The target is a DUF4177 domain-containing protein from Couchioplanes caeruleus, with the sequence: MTAPRPPRWFSAEDIVHGRVSLAGYPFRYIWINATPSSGFRVTVASGSTVAAMVDMVFTAAEMLEAEGWQVVNFEQDGKVAYLRRPA

The starting binder is a nanobody (VHH), numbered sequentially along its chain: QVQLVESGGGLVQAGGSLRLSCAASGISVSNFNMAWYRQDPGKQRALVARIFMNGSTIYDDSVKGRFTISRDNAKNTVHLQMNSLKPEDTAVYYCNAYRISLGADYWGQGTQVTVSS

A model of the two together, with the target as the first chain:
Amino acid sequence: MTAPRPPRWFSAEDIVHGRVSLAGYPFRYIWINATPSSGFRVTVASGSTVAAMVDMVFTAAEMLEAEGWQVVNFEQDGKVAYLRRPA
Amino acid sequence: QVQLVESGGGLVQAGGSLRLSCAASGISVSNFNMAWYRQDPGKQRALVARIFMNGSTIYDDSVKGRFTISRDNAKNTVHLQMNSLKPEDTAVYYCNAYRISLGADYWGQGTQVTVSS
Repeated sequence: MTAPRPPRWFSAEDIVHGRVSLAGYPFRYIWINATPSSGFRVTVASGSTVAAMVDMVFTAAEMLEAEGWQVVNFEQDGKVAYLRRPA
Repeated sequence: QVQLVESGGGLVQAGGSLRLSCAASGISVSNFNMAWYRQDPGKQRALVARIFMNGSTIYDDSVKGRFTISRDNAKNTVHLQMNSLKPEDTAVYYCNAYRISLGADYWGQGTQVTVSS
């Protein structure tokens, strides 16, 4: 069995709450969105607004930018961000 | 050898104030996303406030307008000013230092805050 490739997707919520580590991460391009990654219930009540989702993505993106990543594109009206870092 | 040491917790009556301090060594607080978390018995730690490396802040909705996180780069400390305290603010409060790319996730030992009616 070939060694698994690490994922390129990360939950913005997980980033904001300190649950993501990119130590030793091999890739230069990732993407993030507002989708929760686990059954952990922070029920943002099912009535979460699009604005709250976008704010979560932007907050996570700013955290990544402070660590050398750069947003290269947004999709879905700001609910998805694509980022890269220098080699 | 990274160390985060919290202080300033204690017993206070509802409506009172406390100021928590987190003294850091082995890291510079300006180079980390610094935060205060709280933990209730039997529950996971929950974010109370975070100050990002760029100086912006976020707060849990339950503490907005009452708590203020701040950073003193010269003293290498982070603070949580807790005003208008309520009994439901009773918890152990932890200082956290976090960087995504380094995988750094440092925690203090916690300080107890108890708010009596």

The site combines two parts of the target: a short helix and loop running from Asp14 to Ala23, and a helix bearing Thr59, Met63, Leu64, Ala66 and Glu67. All structures and outcomes below come from a predictive model, and real binding may differ.

In the starting complex, binder residues 98 to 101 of CDR3 lie between the target's loop and Glu67. From CDR2, Phe52 and Met53 rest on the helix bearing Glu67, while Arg50 hydrogen-bonds to the backbone of target Val16. Framework residues Tyr37 and Leu47 meet target His17, and Gln44 touches target Phe40. Each variant is made from, and compared with, the best design so far, called the template.

R50K/Y98S is predicted to weaken affinity greatly. The model no longer places the binder reliably. In the template, Arg50 bonds to the target backbone at Val16, while Tyr98 bonds to it at Val20 and covers Gly18 and Met63. Lysine keeps the charge without the guanidinium group, and serine keeps a hydroxyl without the ring that positions it. Either loss could be responsible.

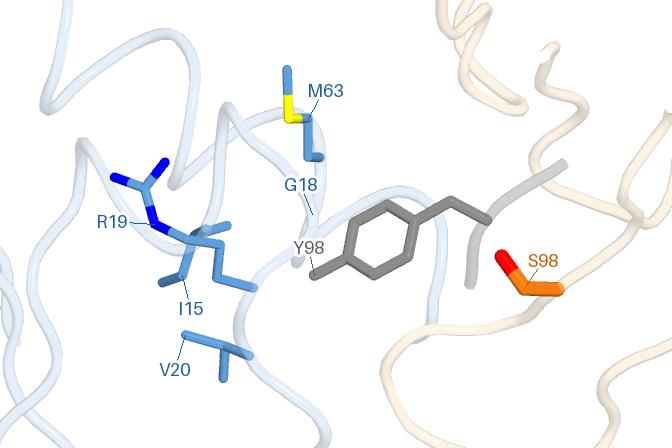
Y98S near target Gly18, Val20 and Met63, with the old side chain in gray, the new one in orange and target residues in blue. In every panel, a dashed line is a polar contact in that particular model; the text counts only contacts that most of the models share.

Predicted binding by the I58L/S101T variant surpasses that of the template. Residue 58, in CDR2, only grazes target Val16 before and after. Thr101 retains serine's hydrogen bonds to target Glu67 and adds packing against it, although the backbone bond to Ala23 is lost. The added methyl may help, but the mutations are not tested separately. Both are carried forward.

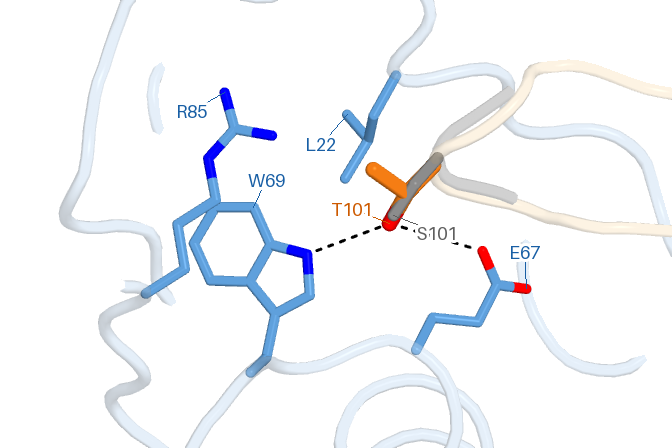
S101T beside target Leu22, Glu67 and Trp69.

The binder carrying L58F is expected to roughly match the template. The larger ring turns a glancing contact into packing against target Val16 and Met56. This extra contact brings no clear benefit, and Leu58 stays.

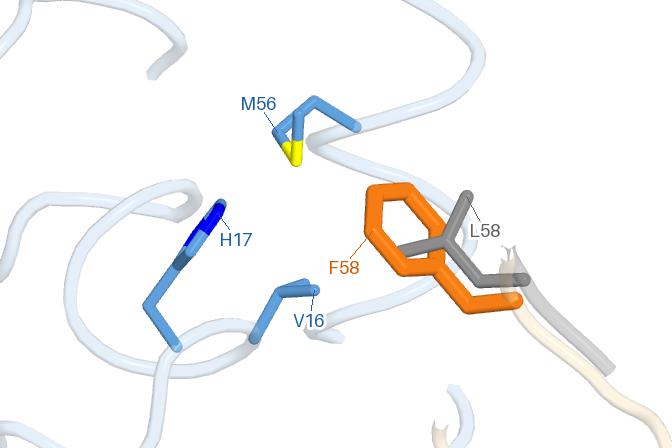
L58F beside target Val16, His17 and Met56.

N33M/Y98V is predicted to weaken affinity sharply. No dependable binding mode emerges. Asn33, in CDR1, only brushes target Met63 and Glu67, so a longer methionine might crowd the interface. Valine at 98 offers neither tyrosine's reach nor its hydroxyl. The two effects cannot be separated here.

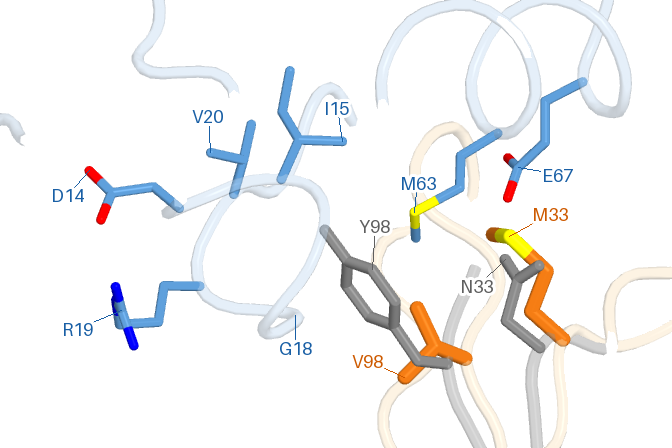
N33M/Y98V near target Gly18, Val20, Met63 and Glu67.

Modelled binding by the T101V variant exceeds that of the template. Replacing the hydroxyl with a methyl removes the side-chain hydrogen bond to target Glu67 but preserves the backbone bond and packing. Binder Leu102 gains a backbone bond to Glu67, while Ile100 stops packing against it. Position 101 therefore appears to benefit more from a compact nonpolar group than from a hydroxyl. Val101 enters the template.

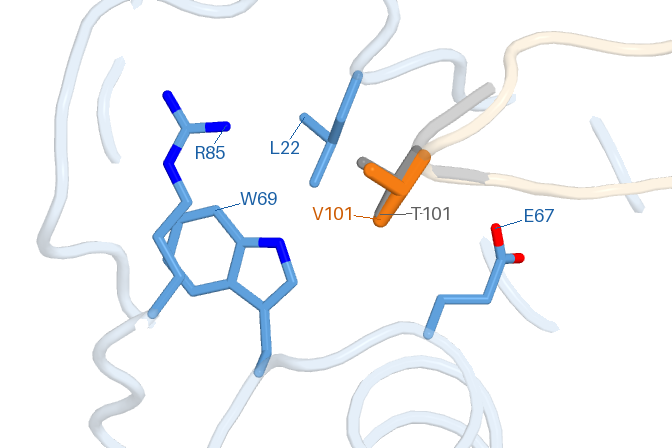
T101V beside target Leu22, Glu67 and Trp69.

With L58V, the binder is expected to underperform the template. The shorter side chain trades a faint contact with target Val16 for an equally faint one with Thr59, and binder Met53 gains packing on Glu67. These small shifts do not explain the decline.

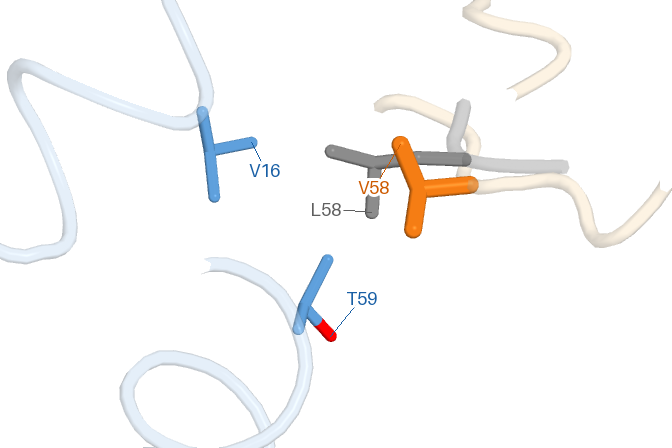
L58V near target Val16 and Thr59.

I100L leaves predicted affinity about as it is. Ile100 sits among the target's nonpolar Ile15, Leu22, Met63 and Leu64. Leucine exchanges the Met63 contact for one with Val20 and keeps the backbone bonds to Leu22 and Glu67. The trade seems even, and the mutation is not retained.

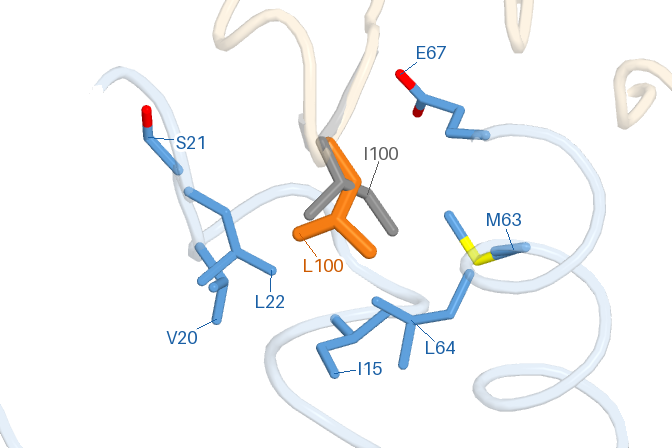
I100L among target Ile15, Val20, Leu22, Met63 and Leu64.

Computed binding by the I100V variant surpasses that of the template. Although smaller, valine keeps isoleucine's packing partners and backbone bonds and also reaches target Val20. Neighboring binder Val101 now packs against target Trp69. A shorter side chain may let CDR3 settle more closely into this hydrophobic patch. Val100 is carried forward.

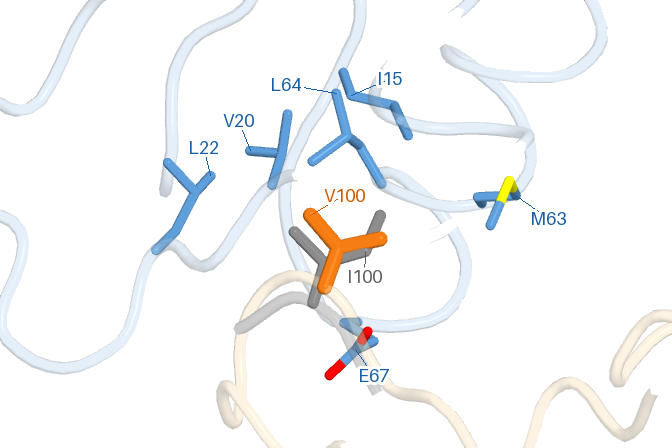
I100V among target Ile15, Val20, Leu22, Met63 and Leu64.

The binder carrying R99N is expected to fall far short of the template. Its position on the target becomes uncertain. Arg99 lies against target Glu67 and forms a salt bridge with it, which the short, neutral asparagine cannot reproduce.

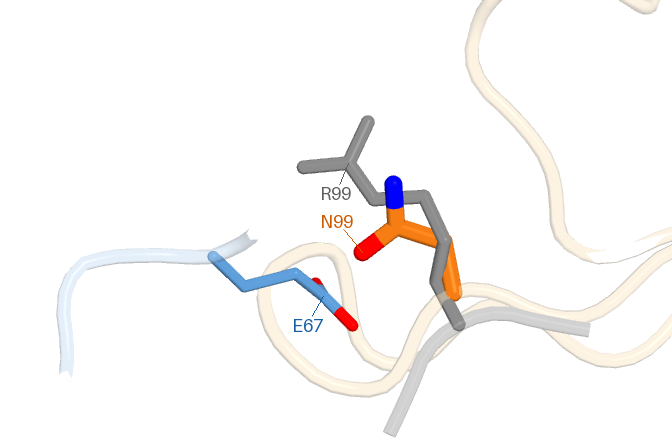
R99N near target Glu67, with the variant laid onto the template's pose.

R99H is predicted to reduce affinity severely. Again the model finds no reliable arrangement. Histidine is shorter than arginine and mostly uncharged at neutral pH, so it is probably a poor partner for the carboxylate of target Glu67.

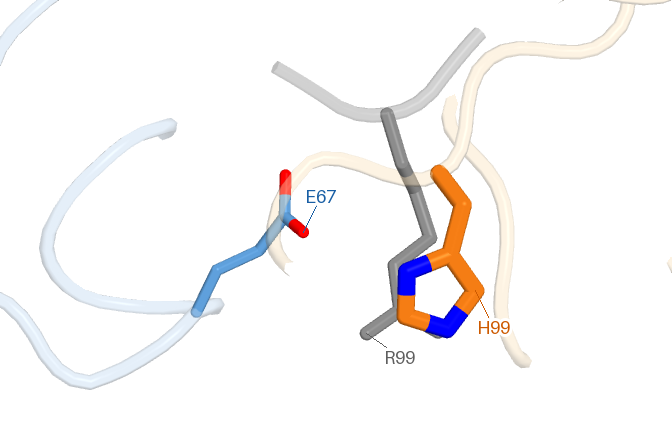
R99H near target Glu67, with the variant superimposed on the template's pose.

Predicted binding by the N33R variant trails far behind that of the template. The complex is no longer well defined. Asn33 makes only light contact with target Met63, so the cost more likely comes from introducing a long, charged side chain than from losing that contact. Limited room here would also fit the result of N33M/Y98V.

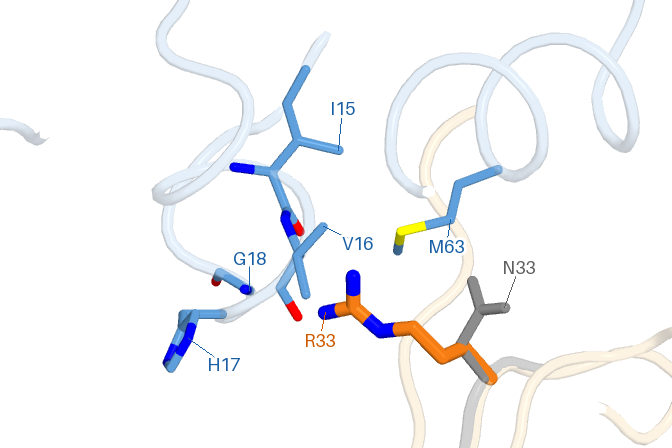
N33R near target Val16, His17 and Met63, with the variant laid onto the template's pose.

With F52Y/M53K, the binder is expected to underperform the template by a wide margin. It cannot be docked with confidence. In the template, Phe52 covers target Thr59 and Met63, and Met53 rests on Ala66. The added hydroxyl and charge may both be costly to bury against this largely nonpolar helix face, though neither is tested alone.

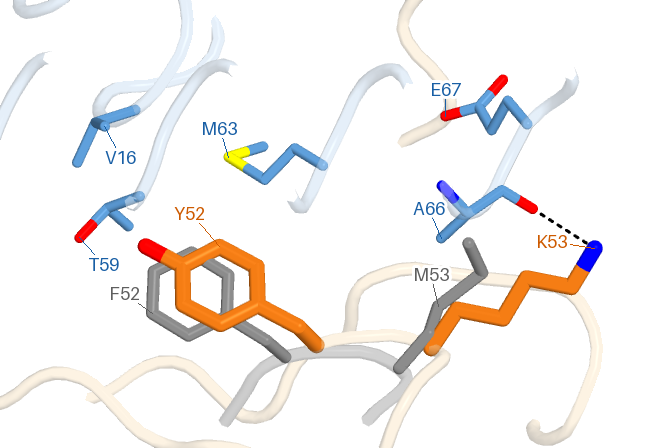
F52Y/M53K beside target Thr59, Met63 and Ala66.

V101T/G103N is predicted to weaken affinity markedly. Thr101 restores the side-chain bond to target Glu67 but loses valine's packing on Trp69 and its backbone bond to Ala23. Asn103, like glycine, merely skims Ser21 and Ala23. Binder Val100 loses Ile15, Val20 and Met63, and new contacts with Glu67 and Ser21 apparently do not compensate. The earlier comparison at 101 implicates threonine, but replacing the flexible glycine may also distort CDR3.

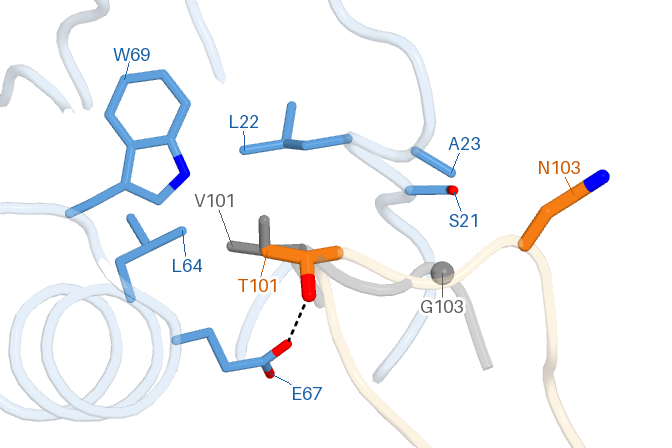
V101T/G103N beside target Ser21, Ala23, Glu67 and Trp69.

Modelled binding by the R99L variant falls far below that of the template. No trustworthy placement is found. Leucine could supply nonpolar packing, but no salt bridge to target Glu67. Together with asparagine and histidine, it suggests that position 99 needs arginine's charge and reach.

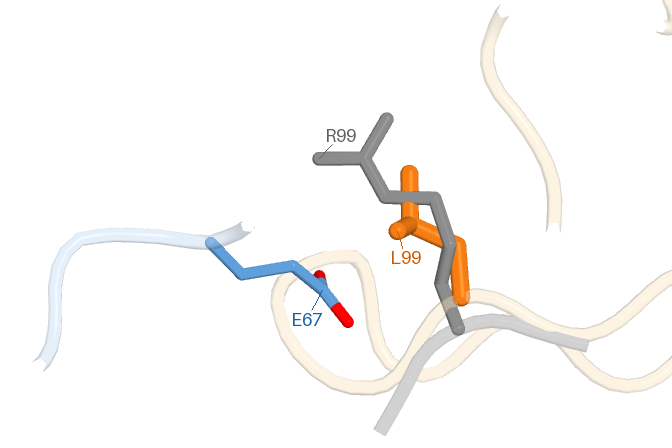
R99L near target Glu67, with the variant superimposed on the template's pose.

The binder carrying F52I/Y98V is expected to underperform the template. Ile52 still packs on target Thr59 and Met63 and adds Glu62. Val98 makes no lasting contact, whereas Tyr98 covers Gly18 and Met63 and, in this template, bonds to the backbone of Ile15 and Val20. Binder Val100 also loses Ile15 and Met63, while Arg50, Met53 and Ser56 gain contacts along the helix. The missing tyrosine is the likelier cause, although this variant shows that a defined complex can persist without it.

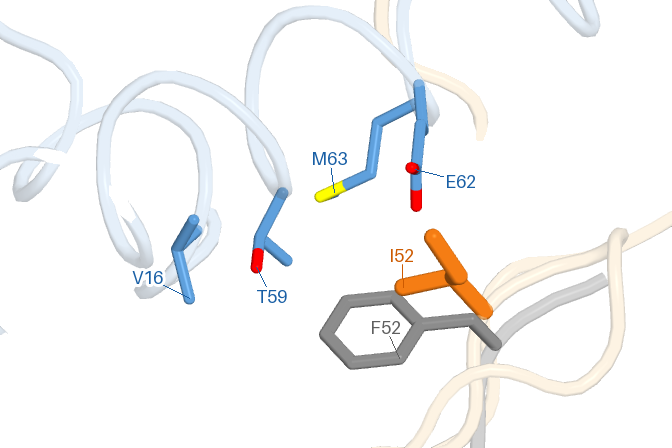
F52I beside target Thr59, Glu62 and Met63.

G103D is predicted to lower affinity. Aspartate packs on target Ala23, which glycine scarcely reaches, but binder Val100 loses Ile15 and Val20, and Val101 loses Trp69. A side chain at 103 seems to gain a peripheral contact by shifting CDR3 away from its hydrophobic partners.

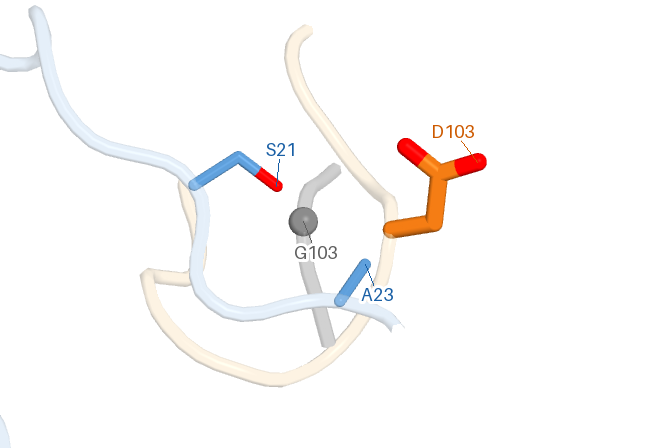
G103D beside target Ser21 and Ala23.

Computed binding by the Y98W variant trails that of the template by a large margin. Tryptophan still covers target Gly18 and Met63 but loses the hydrogen bonds to Ile15 and Val20. Binder Tyr37 and Leu47 release target His17, which Arg50 takes up, and Val100 loses Ile15. An aromatic ring alone thus appears insufficient; tyrosine's hydroxyl and narrower shape probably both matter.

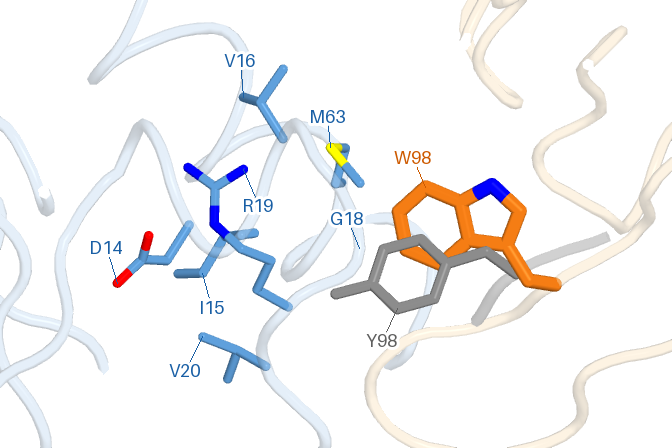
Y98W near target Ile15, Gly18, Val20 and Met63.

With V101M/G103S, the binder is expected to perform below the template. Met101 keeps target Glu67 and Trp69 and reaches Leu22, but loses the backbone bond to Ala23. Ser103 remains at the fringe of Ser21 and Ala23. Either mutation could contribute, yet binder Val100 again loses Ile15 and Val20, as in every replacement of Gly103, and here Met63 as well.

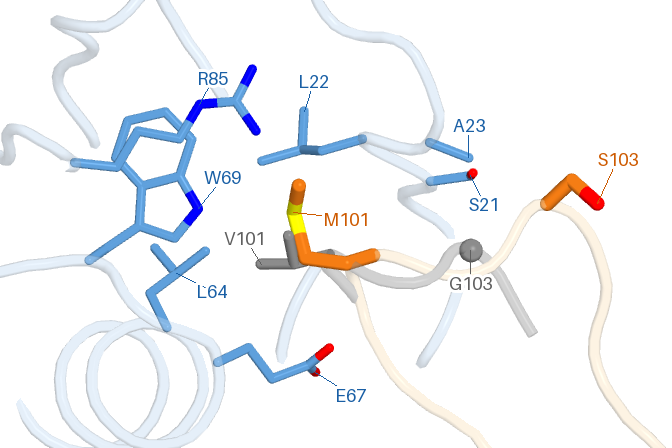
V101M/G103S beside target Leu22, Ala23, Glu67 and Trp69.

L58F, now in the template containing Val100 and Val101, leaves predicted affinity essentially unchanged. Phenylalanine again packs on target Val16 and Met56, where leucine hardly makes contact. The position seems to tolerate bulk without rewarding it, and Leu58 is kept.

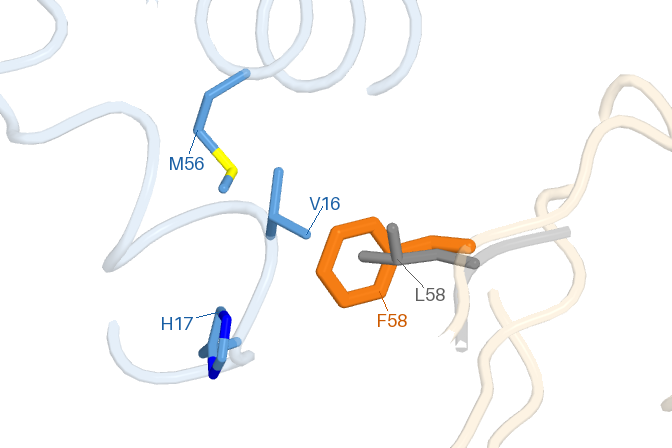
L58F near target Val16, His17 and Met56.

The best design overall carries I58L/I100V/S101V. It has a confidently modelled interface and is predicted to bind far better than the starting nanobody.

Its sequence is: QVQLVESGGGLVQAGGSLRLSCAASGISVSNFNMAWYRQDPGKQRALVARIFMNGSTLYDDSVKGRFTISRDNAKNTVHLQMNSLKPEDTAVYYCNAYRVVLGADYWGQGTQVTVSS

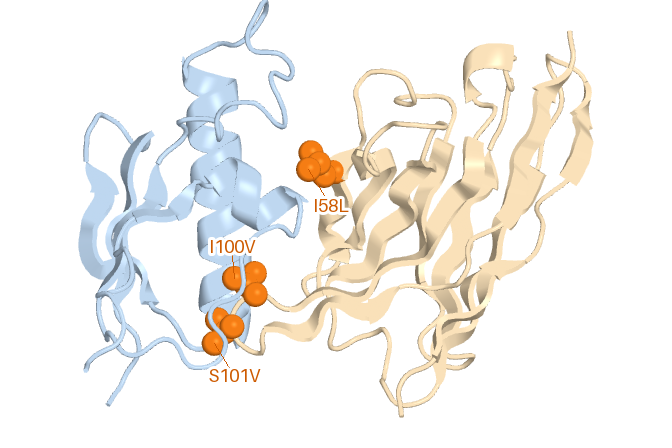
The final complex, with the target in pale blue, the binder in pale orange and side chains that differ from the start as orange spheres.

Against this target, the predictions favor an interface carried by binder residues 98 to 101. Position 98 is best served by tyrosine, whose ring covers target Gly18 and Met63 while its hydroxyl reaches the backbone of Ile15 and Val20. Position 99 favors arginine, paired with target Glu67. Compact, nonpolar valines suit the next two positions: 100 in the patch formed by target Ile15, Val20, Leu22, Met63 and Leu64, and 101 against Glu67 and Trp69. Backbone bonds from residues 100 to 102 secure this stretch to target Leu22, Ala23 and Glu67.

Around this core, the predictions support keeping Arg50 against target Val16, Tyr37 and Leu47 against His17, and nonpolar residues at 52 and 53, although none of these is tested alone. Position 58 accepts leucine or phenylalanine better than valine. The changes to avoid are replacing Tyr98 or Arg99, lengthening Asn33, adding polarity at 52 and 53 together, and giving Gly103 a side chain. Extra peripheral contacts are not expected to help when they come at the expense of the packing around Val100.